User: A tyrosine sits in a loop of my target, a DUF2283 domain-containing protein from Oscillatoriales, close to a strand that a nanobody pairs with.

The target sequence is MKIFIKFNSEGKIISISKLRFMPEGMEHPYGILEENEDVIEVPLTEELMQIETVELHDTYQIDIETKQLVKKT

The starting nanobody is EVQLQASGGGLVQAGGSLRLSCAASGSNINVLSMAWYRQSPGKERELVAKSTRGGTTYADSVKGRFTISNDAAKNTVDLQMNSLKPEDTAVYYCNADARVSGWGFEYDQDVWGQGTQVTVSS

The two are predicted to dock like this:
């Protein structure tokens, strides 16, 4: 399983994708990104496997300098 | 990829009505749920109404005043908001969960809209 997160220039999560199977040559499950958008693959952890997407969206954001998933304070 | 297009919102007097609409689109998508959330300044985001194949859910504060309706053929969800109160003032966000399937791929995708302001003046 792979987890991808699309986020905006403020670090707000726009979309979360959970893939069981990915076609050869696909880098991420999103199409053409807007200028203010970016995508990362996040490390698969037990917390992320069990968390519901709405809770992930409410609890986490992306640190735009490091491009890492971090908890909101 | 799932795309959301939301519309509606604006300024209305207390006791008035507004209708929000949200449409999900994309190739080979199966929309599993669509929902409306809202957030007021200084407060946490709260679920307002959610439509799934198992039925609908409403926040207690909106029951009897708001109605969510689903058109599965168009992958749209509307929120009819009646008897609006100043306390309903918030940014309203559309959310959808969808399964995207095709030859050689399958994934679940959760998507959030940008939000639309609803302001209820007293």
């Amino acid at each position: 399983m792979k987890i991808f997160i699309k986020f905006n220039s403020e670090g707000k999560i726009i979309s979360i994708s959970k893939l069981r199977f990915m076609p050869e040559g696909m880098e991420h499950p999103y199409g053409i990104l807007e200028e203010n958008e970016d995508v990362i693959e996040v490390p698969l952890t037990e917390e992320l496997m069990q968390i519901e997407t709405v809770e992930l969206h409410d609890t986490y954001q992306i640190d735009i300098e490091t491009k890492q998933l971090v908890k909101k304070t | 990829e799932v795309q959301l297009q939301a519309s509606g919102g604006g300024l209305v007097q207390a006791g008035g009505s507004l209708r929000l609409s949200c449409a999900a689109s994309g190739s080979n998508i199966n929309v599993l749920s669509m929902a409306w959330y809202r957030q007021s300044p200084g407060k946490e985001r709260e679920l307002v109404a959610k439509s799934t194949r198992g039925g609908t859910t409403y926040a207690d504060s909106v029951k009897g005043r708001f109605t969510i309706s689903n058109d599965a053929a168009k992958n749209t969800v509307d929120l009819q908001m009646n008897s609006l109160k100043p306390e309903d003032t918030a940014v309203y966000y559309c959310n959808a969960d969808a399964r995207v399937s095709g030859w050689g791929f399958e994934y679940d995708q959760d998507v959030w809209g940008q939000g639309t302001q609803v302001t209820v003046s007293s």

How do they meet?

Expert: That tyrosine is Tyr30. The nanobody's CDR3 loop forms backbone hydrogen bonds along target Ile14 to Lys18 and reaches Tyr30, while its framework rests against target Val54 and His57. Numbering is sequential along each chain, with no antibody scheme. All structures and binding effects here are computed predictions, not experimental measurements.

User: In CDR3, Asp108 pairs backbones with target Lys18, and Asp110 bonds to target Ser15, Ile16 and Thr53. Does changing aspartate 108 to glutamate and aspartate 110 to serine make a better binder?

Expert: Yes, predictions say so, and this becomes the baseline. The backbone bonds persist, Ser110 touches Thr53 without bonding to it, and binder Trp103 gains target Met26. A small, uncharged residue may suit position 110, though the changes are not separated.

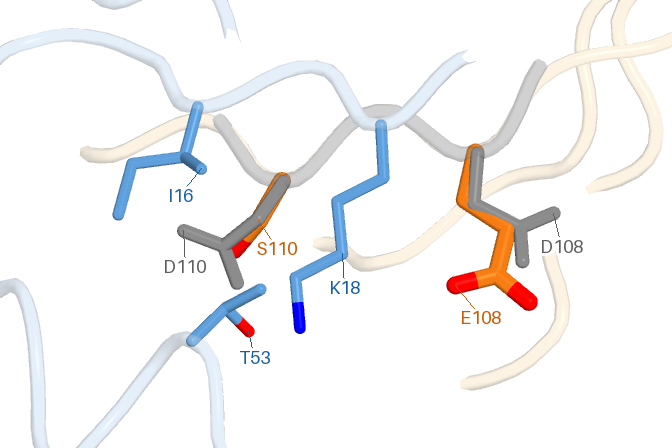
Aspartate 110 to serine and aspartate 108 to glutamate near Ile16, Lys18 and Thr53, with old side chains gray, new ones orange and target residues blue. Throughout, dashed lines are the polar contacts of just the one model drawn; the text counts only contacts that most of the models share.

User: Binder Tyr107 lies against target Leu19 and Pro29, bonding to the latter's backbone; Val111 grazes target Ile14 and Ser15. How would you classify binding after tyrosine 107 to serine and valine 111 to isoleucine?

Expert: Decreased, by prediction. Ile111 meets Ser15, but Ser107 keeps only Leu19, and binder Gln109 loses target Tyr30. Serine is probably too short to replace the ring.

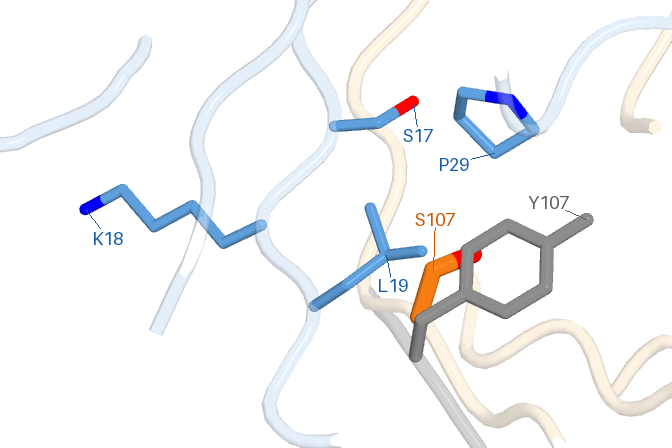
Tyrosine 107 to serine beside target Leu19 and Pro29.

User: Binder Glu108 and Ser110 both pair with the target strand. What do you predict for glutamate 108 to valine with serine 110 to proline?

Expert: Complex formation is predicted to be strongly disfavoured. The nanobody docks differently, with Val108 at target Ser15 and Pro110 against Pro29 and Tyr30. Proline lacks a backbone amide hydrogen, which plausibly disrupts the pairing.

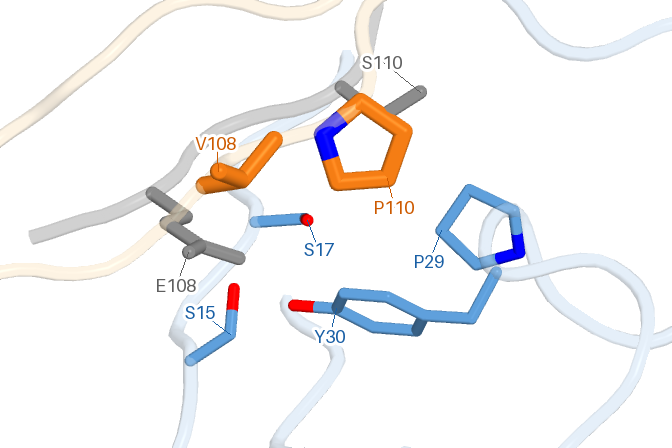
Serine 110 to proline and glutamate 108 to valine near target Ser15 and Tyr30, with the old binder overlaid on the new pose.

User: Binder Asp97 grazes target Thr53, which Ser110 also touches, and Phe105 covers target Leu19, Pro23 and Met26. Hypothetically, would aspartate 97 to glutamate, phenylalanine 105 to tyrosine and serine 110 to aspartate bind better or worse?

Expert: Far worse, as modelled. Asp110 regains its Thr53 bond, but Tyr105 keeps only Pro23 and binder Trp103 loses Met26. Reduced hydrophobic contact may be responsible.

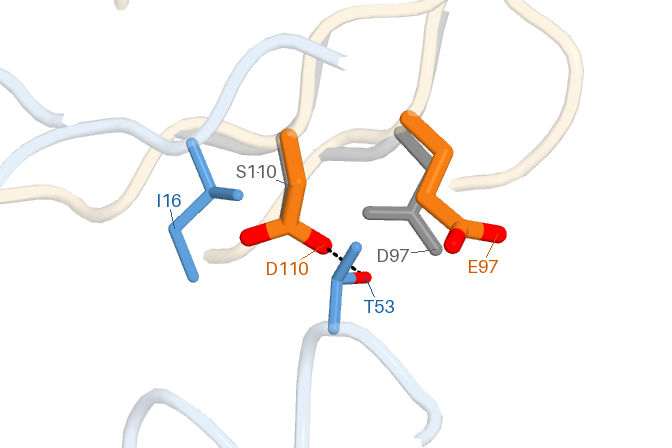
Serine 110 to aspartate and aspartate 97 to glutamate near target Ile16 and Thr53.

User: Binder Ser110 pairs with the strand, which Val111 only brushes. What affinity change is expected from serine 110 to alanine with valine 111 to phenylalanine?

Expert: A large predicted decrease, with no reliable docking arrangement. The ring might crowd the strand, or the lost hydroxyl might matter.

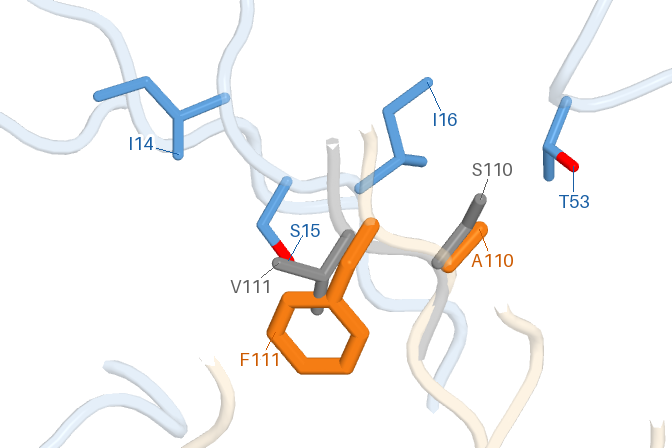
Serine 110 to alanine and valine 111 to phenylalanine near target Ile14, Ser15, Ile16 and Thr53.

User: Binder Tyr58 in CDR2 and Ser101 in CDR3 make no lasting target contact. Does binding survive tyrosine 58 to leucine and serine 101 to threonine?

Expert: Yes, and it is predicted to improve, so both join the baseline. Neither new residue touches the target steadily, leaving the gain unexplained by their contacts.

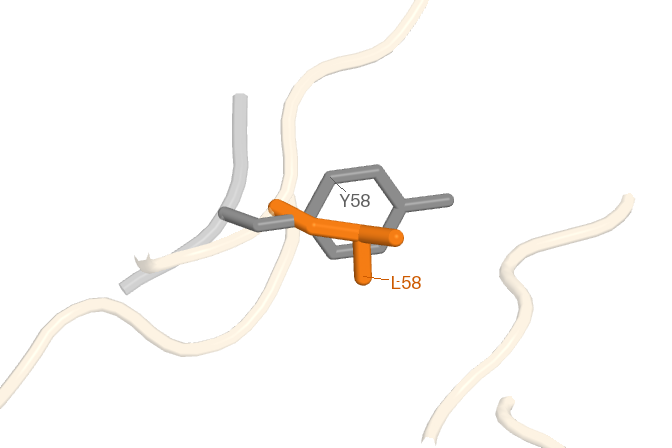
Tyrosine 58 to leucine, with no target residue near enough to draw.

User: Binder Glu108 pairs with target Lys18; Gln109 bonds to target Ser17 and leans on Tyr30. Do glutamate 108 to serine and glutamine 109 to valine improve the binder?

Expert: No, it is predicted to be much worse. Ser108 preserves the pairing, but Val109 merely touches Ser17 and misses Tyr30. Glutamine's reach and polar tip are probably missed.

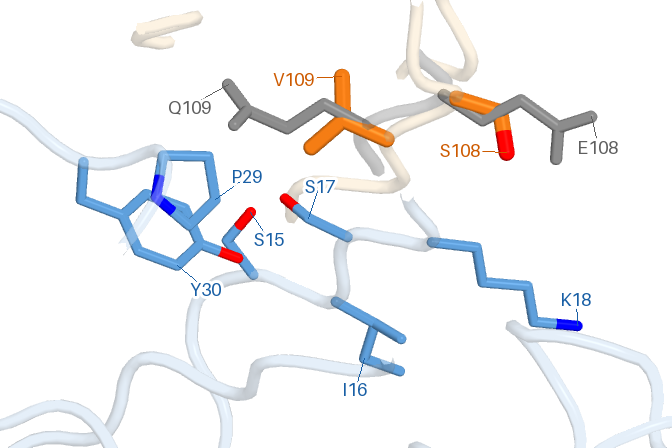
Glutamine 109 to valine and glutamate 108 to serine near target Ser17, Lys18 and Tyr30.

User: Binder Tyr107 covers target Leu19 and Pro29, and Ser110 now also bonds to Thr53. Is binding increased, decreased or unchanged by tyrosine 107 to lysine with serine 110 to glutamate?

Expert: Sharply decreased in the prediction, which finds no dependable pose. Long, charged side chains may suit neither the hydrophobic patch nor the space beside Thr53.

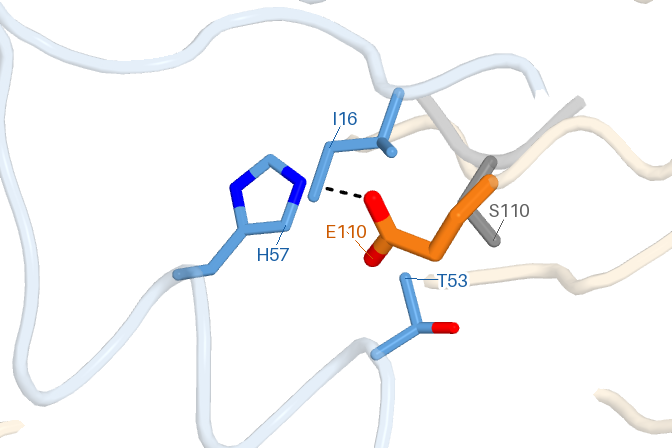
Serine 110 to glutamate near target Ile16, Thr53 and His57.

User: With those same starting contacts, how does complex formation fare after tyrosine 107 to leucine and serine 110 to asparagine?

Expert: It is predicted to be heavily disfavoured. Leu107 still reaches Leu19 and Pro29, but Asn110 lacks the Thr53 bond, binder Trp103 loses Pro23 and Met26, and Gln109 loses Tyr30. Hydrophobicity alone at 107 may not keep the loop seated.

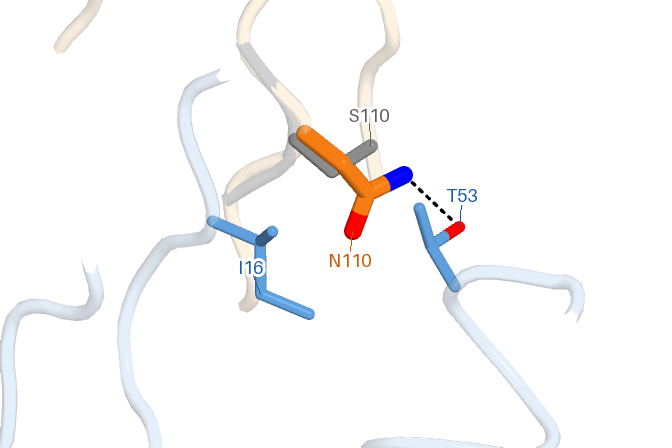
Serine 110 to asparagine near target Ile16 and Thr53.

User: Binder Asp97 skims target Thr53, Trp103 covers target Pro23, Gly25 and Met26, and Gln109 spans Ser17 and Tyr30. Would aspartate 97 to tyrosine, tryptophan 103 to histidine and glutamine 109 to tyrosine help or hurt?

Expert: They are predicted to hurt badly, and no convincing complex emerges. Crowding at 109 is one possibility, and reduced hydrophobic surface at 103 another.

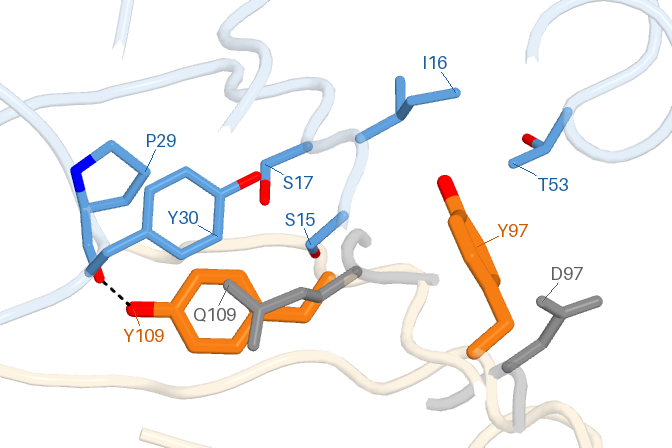
Glutamine 109 to tyrosine and aspartate 97 to tyrosine near target Ser17, Tyr30 and Thr53.

User: Binder Asp97 hardly meets target Thr53, while Tyr107 rests on Leu19 and Pro29. What happens to expected affinity with aspartate 97 to asparagine and tyrosine 107 to glutamine?

Expert: A steep predicted drop. Gln107 bonds to target Ser17 but leaves Pro29, and binder Trp103 and Phe105 shed hydrophobic contacts. The new bond apparently cannot compensate.

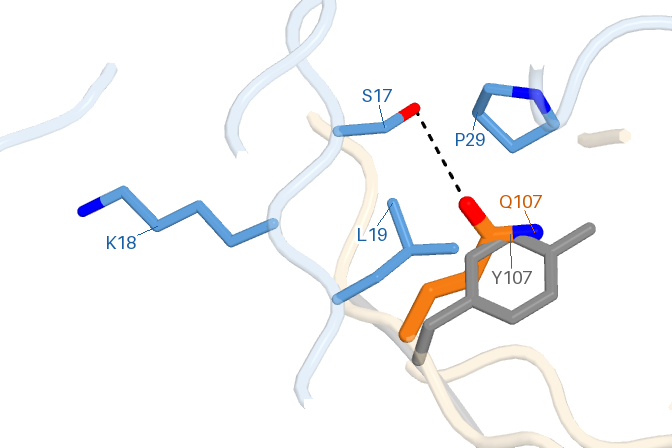
Tyrosine 107 to glutamine near target Ser17, Leu19 and Pro29.

User: Binder Asp97 grazes target Thr53; Arg99 and Glu106 have no steady partners. Does binding survive aspartate 97 to glutamate, arginine 99 to glutamine and glutamate 106 to proline?

Expert: Yes, predicted binding is about the same, and the baseline stays. The longer Glu97 bonds to Thr53 without evident benefit. The other two remain out of steady contact, which may explain their tolerance.

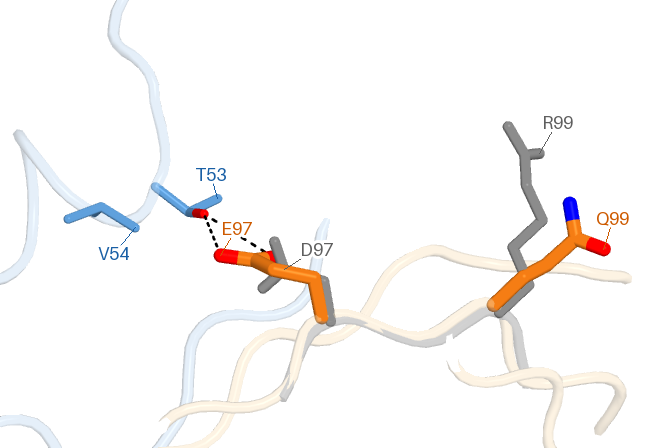
Aspartate 97 to glutamate and arginine 99 to glutamine near target Thr53 and Val54.

User: Binder Phe105 touches target Leu19, Phe21, Pro23 and Met26, and Tyr107 touches Leu19 and Pro29. Do phenylalanine 105 to methionine and tyrosine 107 to leucine make a better binder?

Expert: No, a far worse one by prediction. Met105 loses Phe21, Leu107 loses Pro29, and binder Trp103 leaves Pro23 and Met26, although Glu106 gains a backbone bond to target Arg20. Without these rings, the loop may fit the patch poorly.

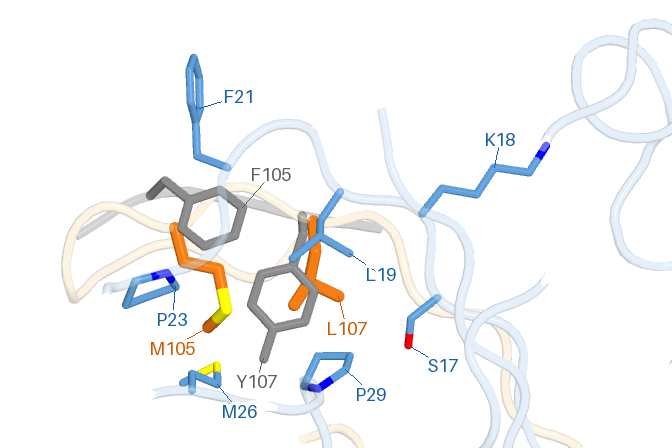
Phenylalanine 105 to methionine and tyrosine 107 to leucine near target Leu19, Phe21, Pro23, Met26 and Pro29.

User: Binder Trp103 and Phe105 share the target patch around Pro23, and Glu108 meets Lys18 through its backbone. How would you classify tryptophan 103 to tyrosine, phenylalanine 105 to methionine and glutamate 108 to tyrosine?

Expert: Predicted binding is increased, making this the baseline. Tyr103 retains Pro23, Gly25 and Met26, and Met105 covers Leu19, Phe21 and Pro23. Tyr108 adds packing against Lys18, plausibly along its carbon chain, and binder Gln109 gains a bond to the Pro29 backbone. No single change can take the credit, but Met105 working here points to Leu107 as the previous variant's likelier problem.

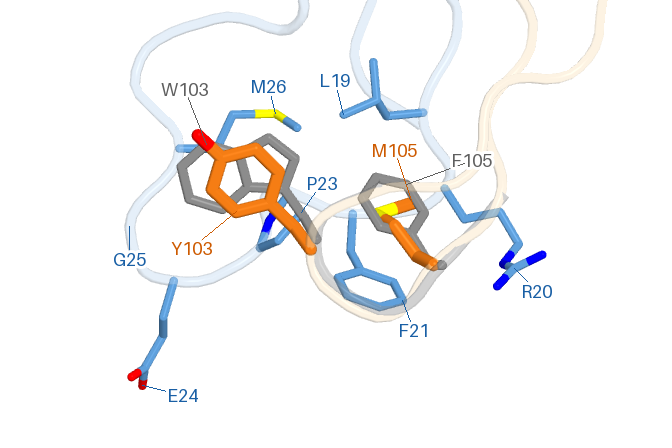
Phenylalanine 105 to methionine and tryptophan 103 to tyrosine near target Leu19, Phe21, Pro23 and Met26.

User: Binder Glu106 brushes target Arg20, Tyr107 holds Leu19 and Pro29, and Ser110 pairs with the strand. What do you predict for glutamate 106 to lysine, tyrosine 107 to lysine and serine 110 to glycine?

Expert: Complex formation is predicted to be strongly disfavoured, with no trustworthy pose. The lysines bring positive charge near target Lys18 and Arg20, and glycine may loosen the paired backbone.

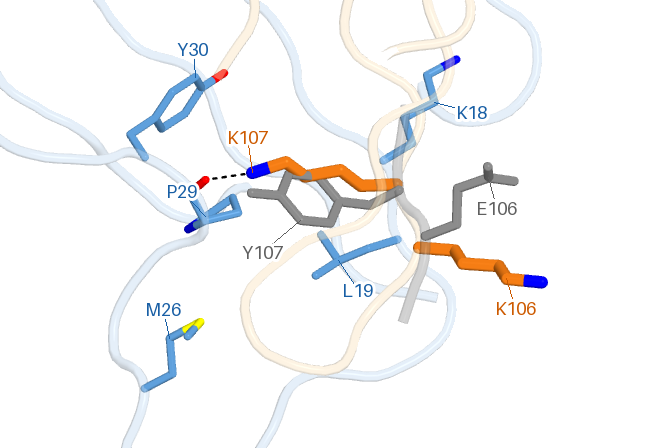
Tyrosine 107 to lysine and glutamate 106 to lysine near target Lys18, Leu19 and Pro29.

User: Binder Tyr103 covers target Pro23, Gly25 and Met26, while Gln109 links Ser17, Pro29 and Tyr30. Would tyrosine 103 to leucine with glutamine 109 to tyrosine be better or worse?

Expert: Much worse, as computed, and the docking is again unresolved. Tyrosine may be too bulky for glutamine's place, though losing the ring at 103 could also matter.

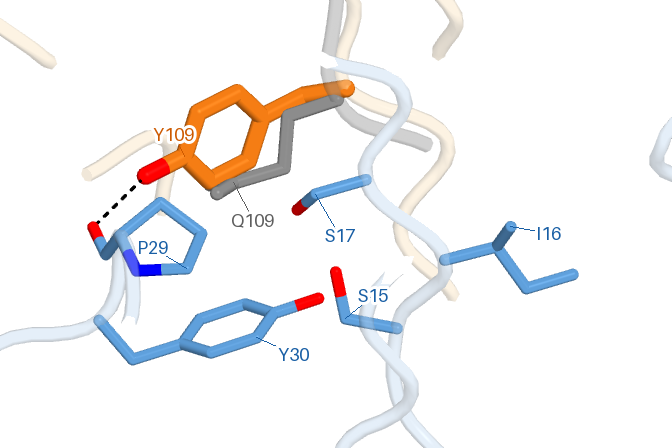
Glutamine 109 to tyrosine near target Ser17, Pro29 and Tyr30.

User: Which design is best overall, and what does this target want?

Expert: The best carries Leu58, Thr101, Tyr103, Met105, Tyr108 and Ser110. It has a confidently modelled interface and is predicted to bind far better than the start.

Its sequence is EVQLQASGGGLVQAGGSLRLSCAASGSNINVLSMAWYRQSPGKERELVAKSTRGGTTLADSVKGRFTISNDAAKNTVDLQMNSLKPEDTAVYYCNADARVTGYGMEYYQSVWGQGTQVTVSS

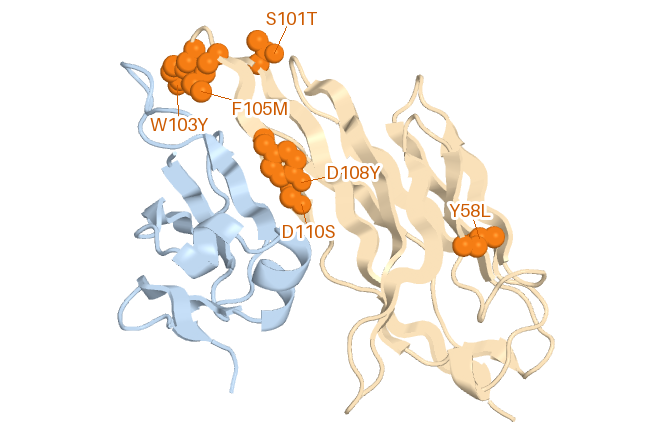
The final complex, with the target pale blue, the binder pale orange and side chains differing from the start as orange spheres.

The predictions favour backbone pairing between binder positions 108, 110 and 112 and target Ile14 to Lys18, with small, polar serine at 110 and tyrosine at 108. They favour glutamine at 109, bridging target Ser17 and the Tyr30 loop. The hydrophobic patch from target Leu19 to Pro29 suits tyrosine at 107, methionine or phenylalanine at 105, and a large aromatic at 103. Framework Tyr37, Arg45 and Trp112 cover the target helix around Val54, while binder Glu1 forms a salt bridge with target Lys6.

The predictions argue against replacing Tyr107 or Gln109, and against proline or larger side chains at 110. Every variant combines changes, so these individual preferences remain inferences.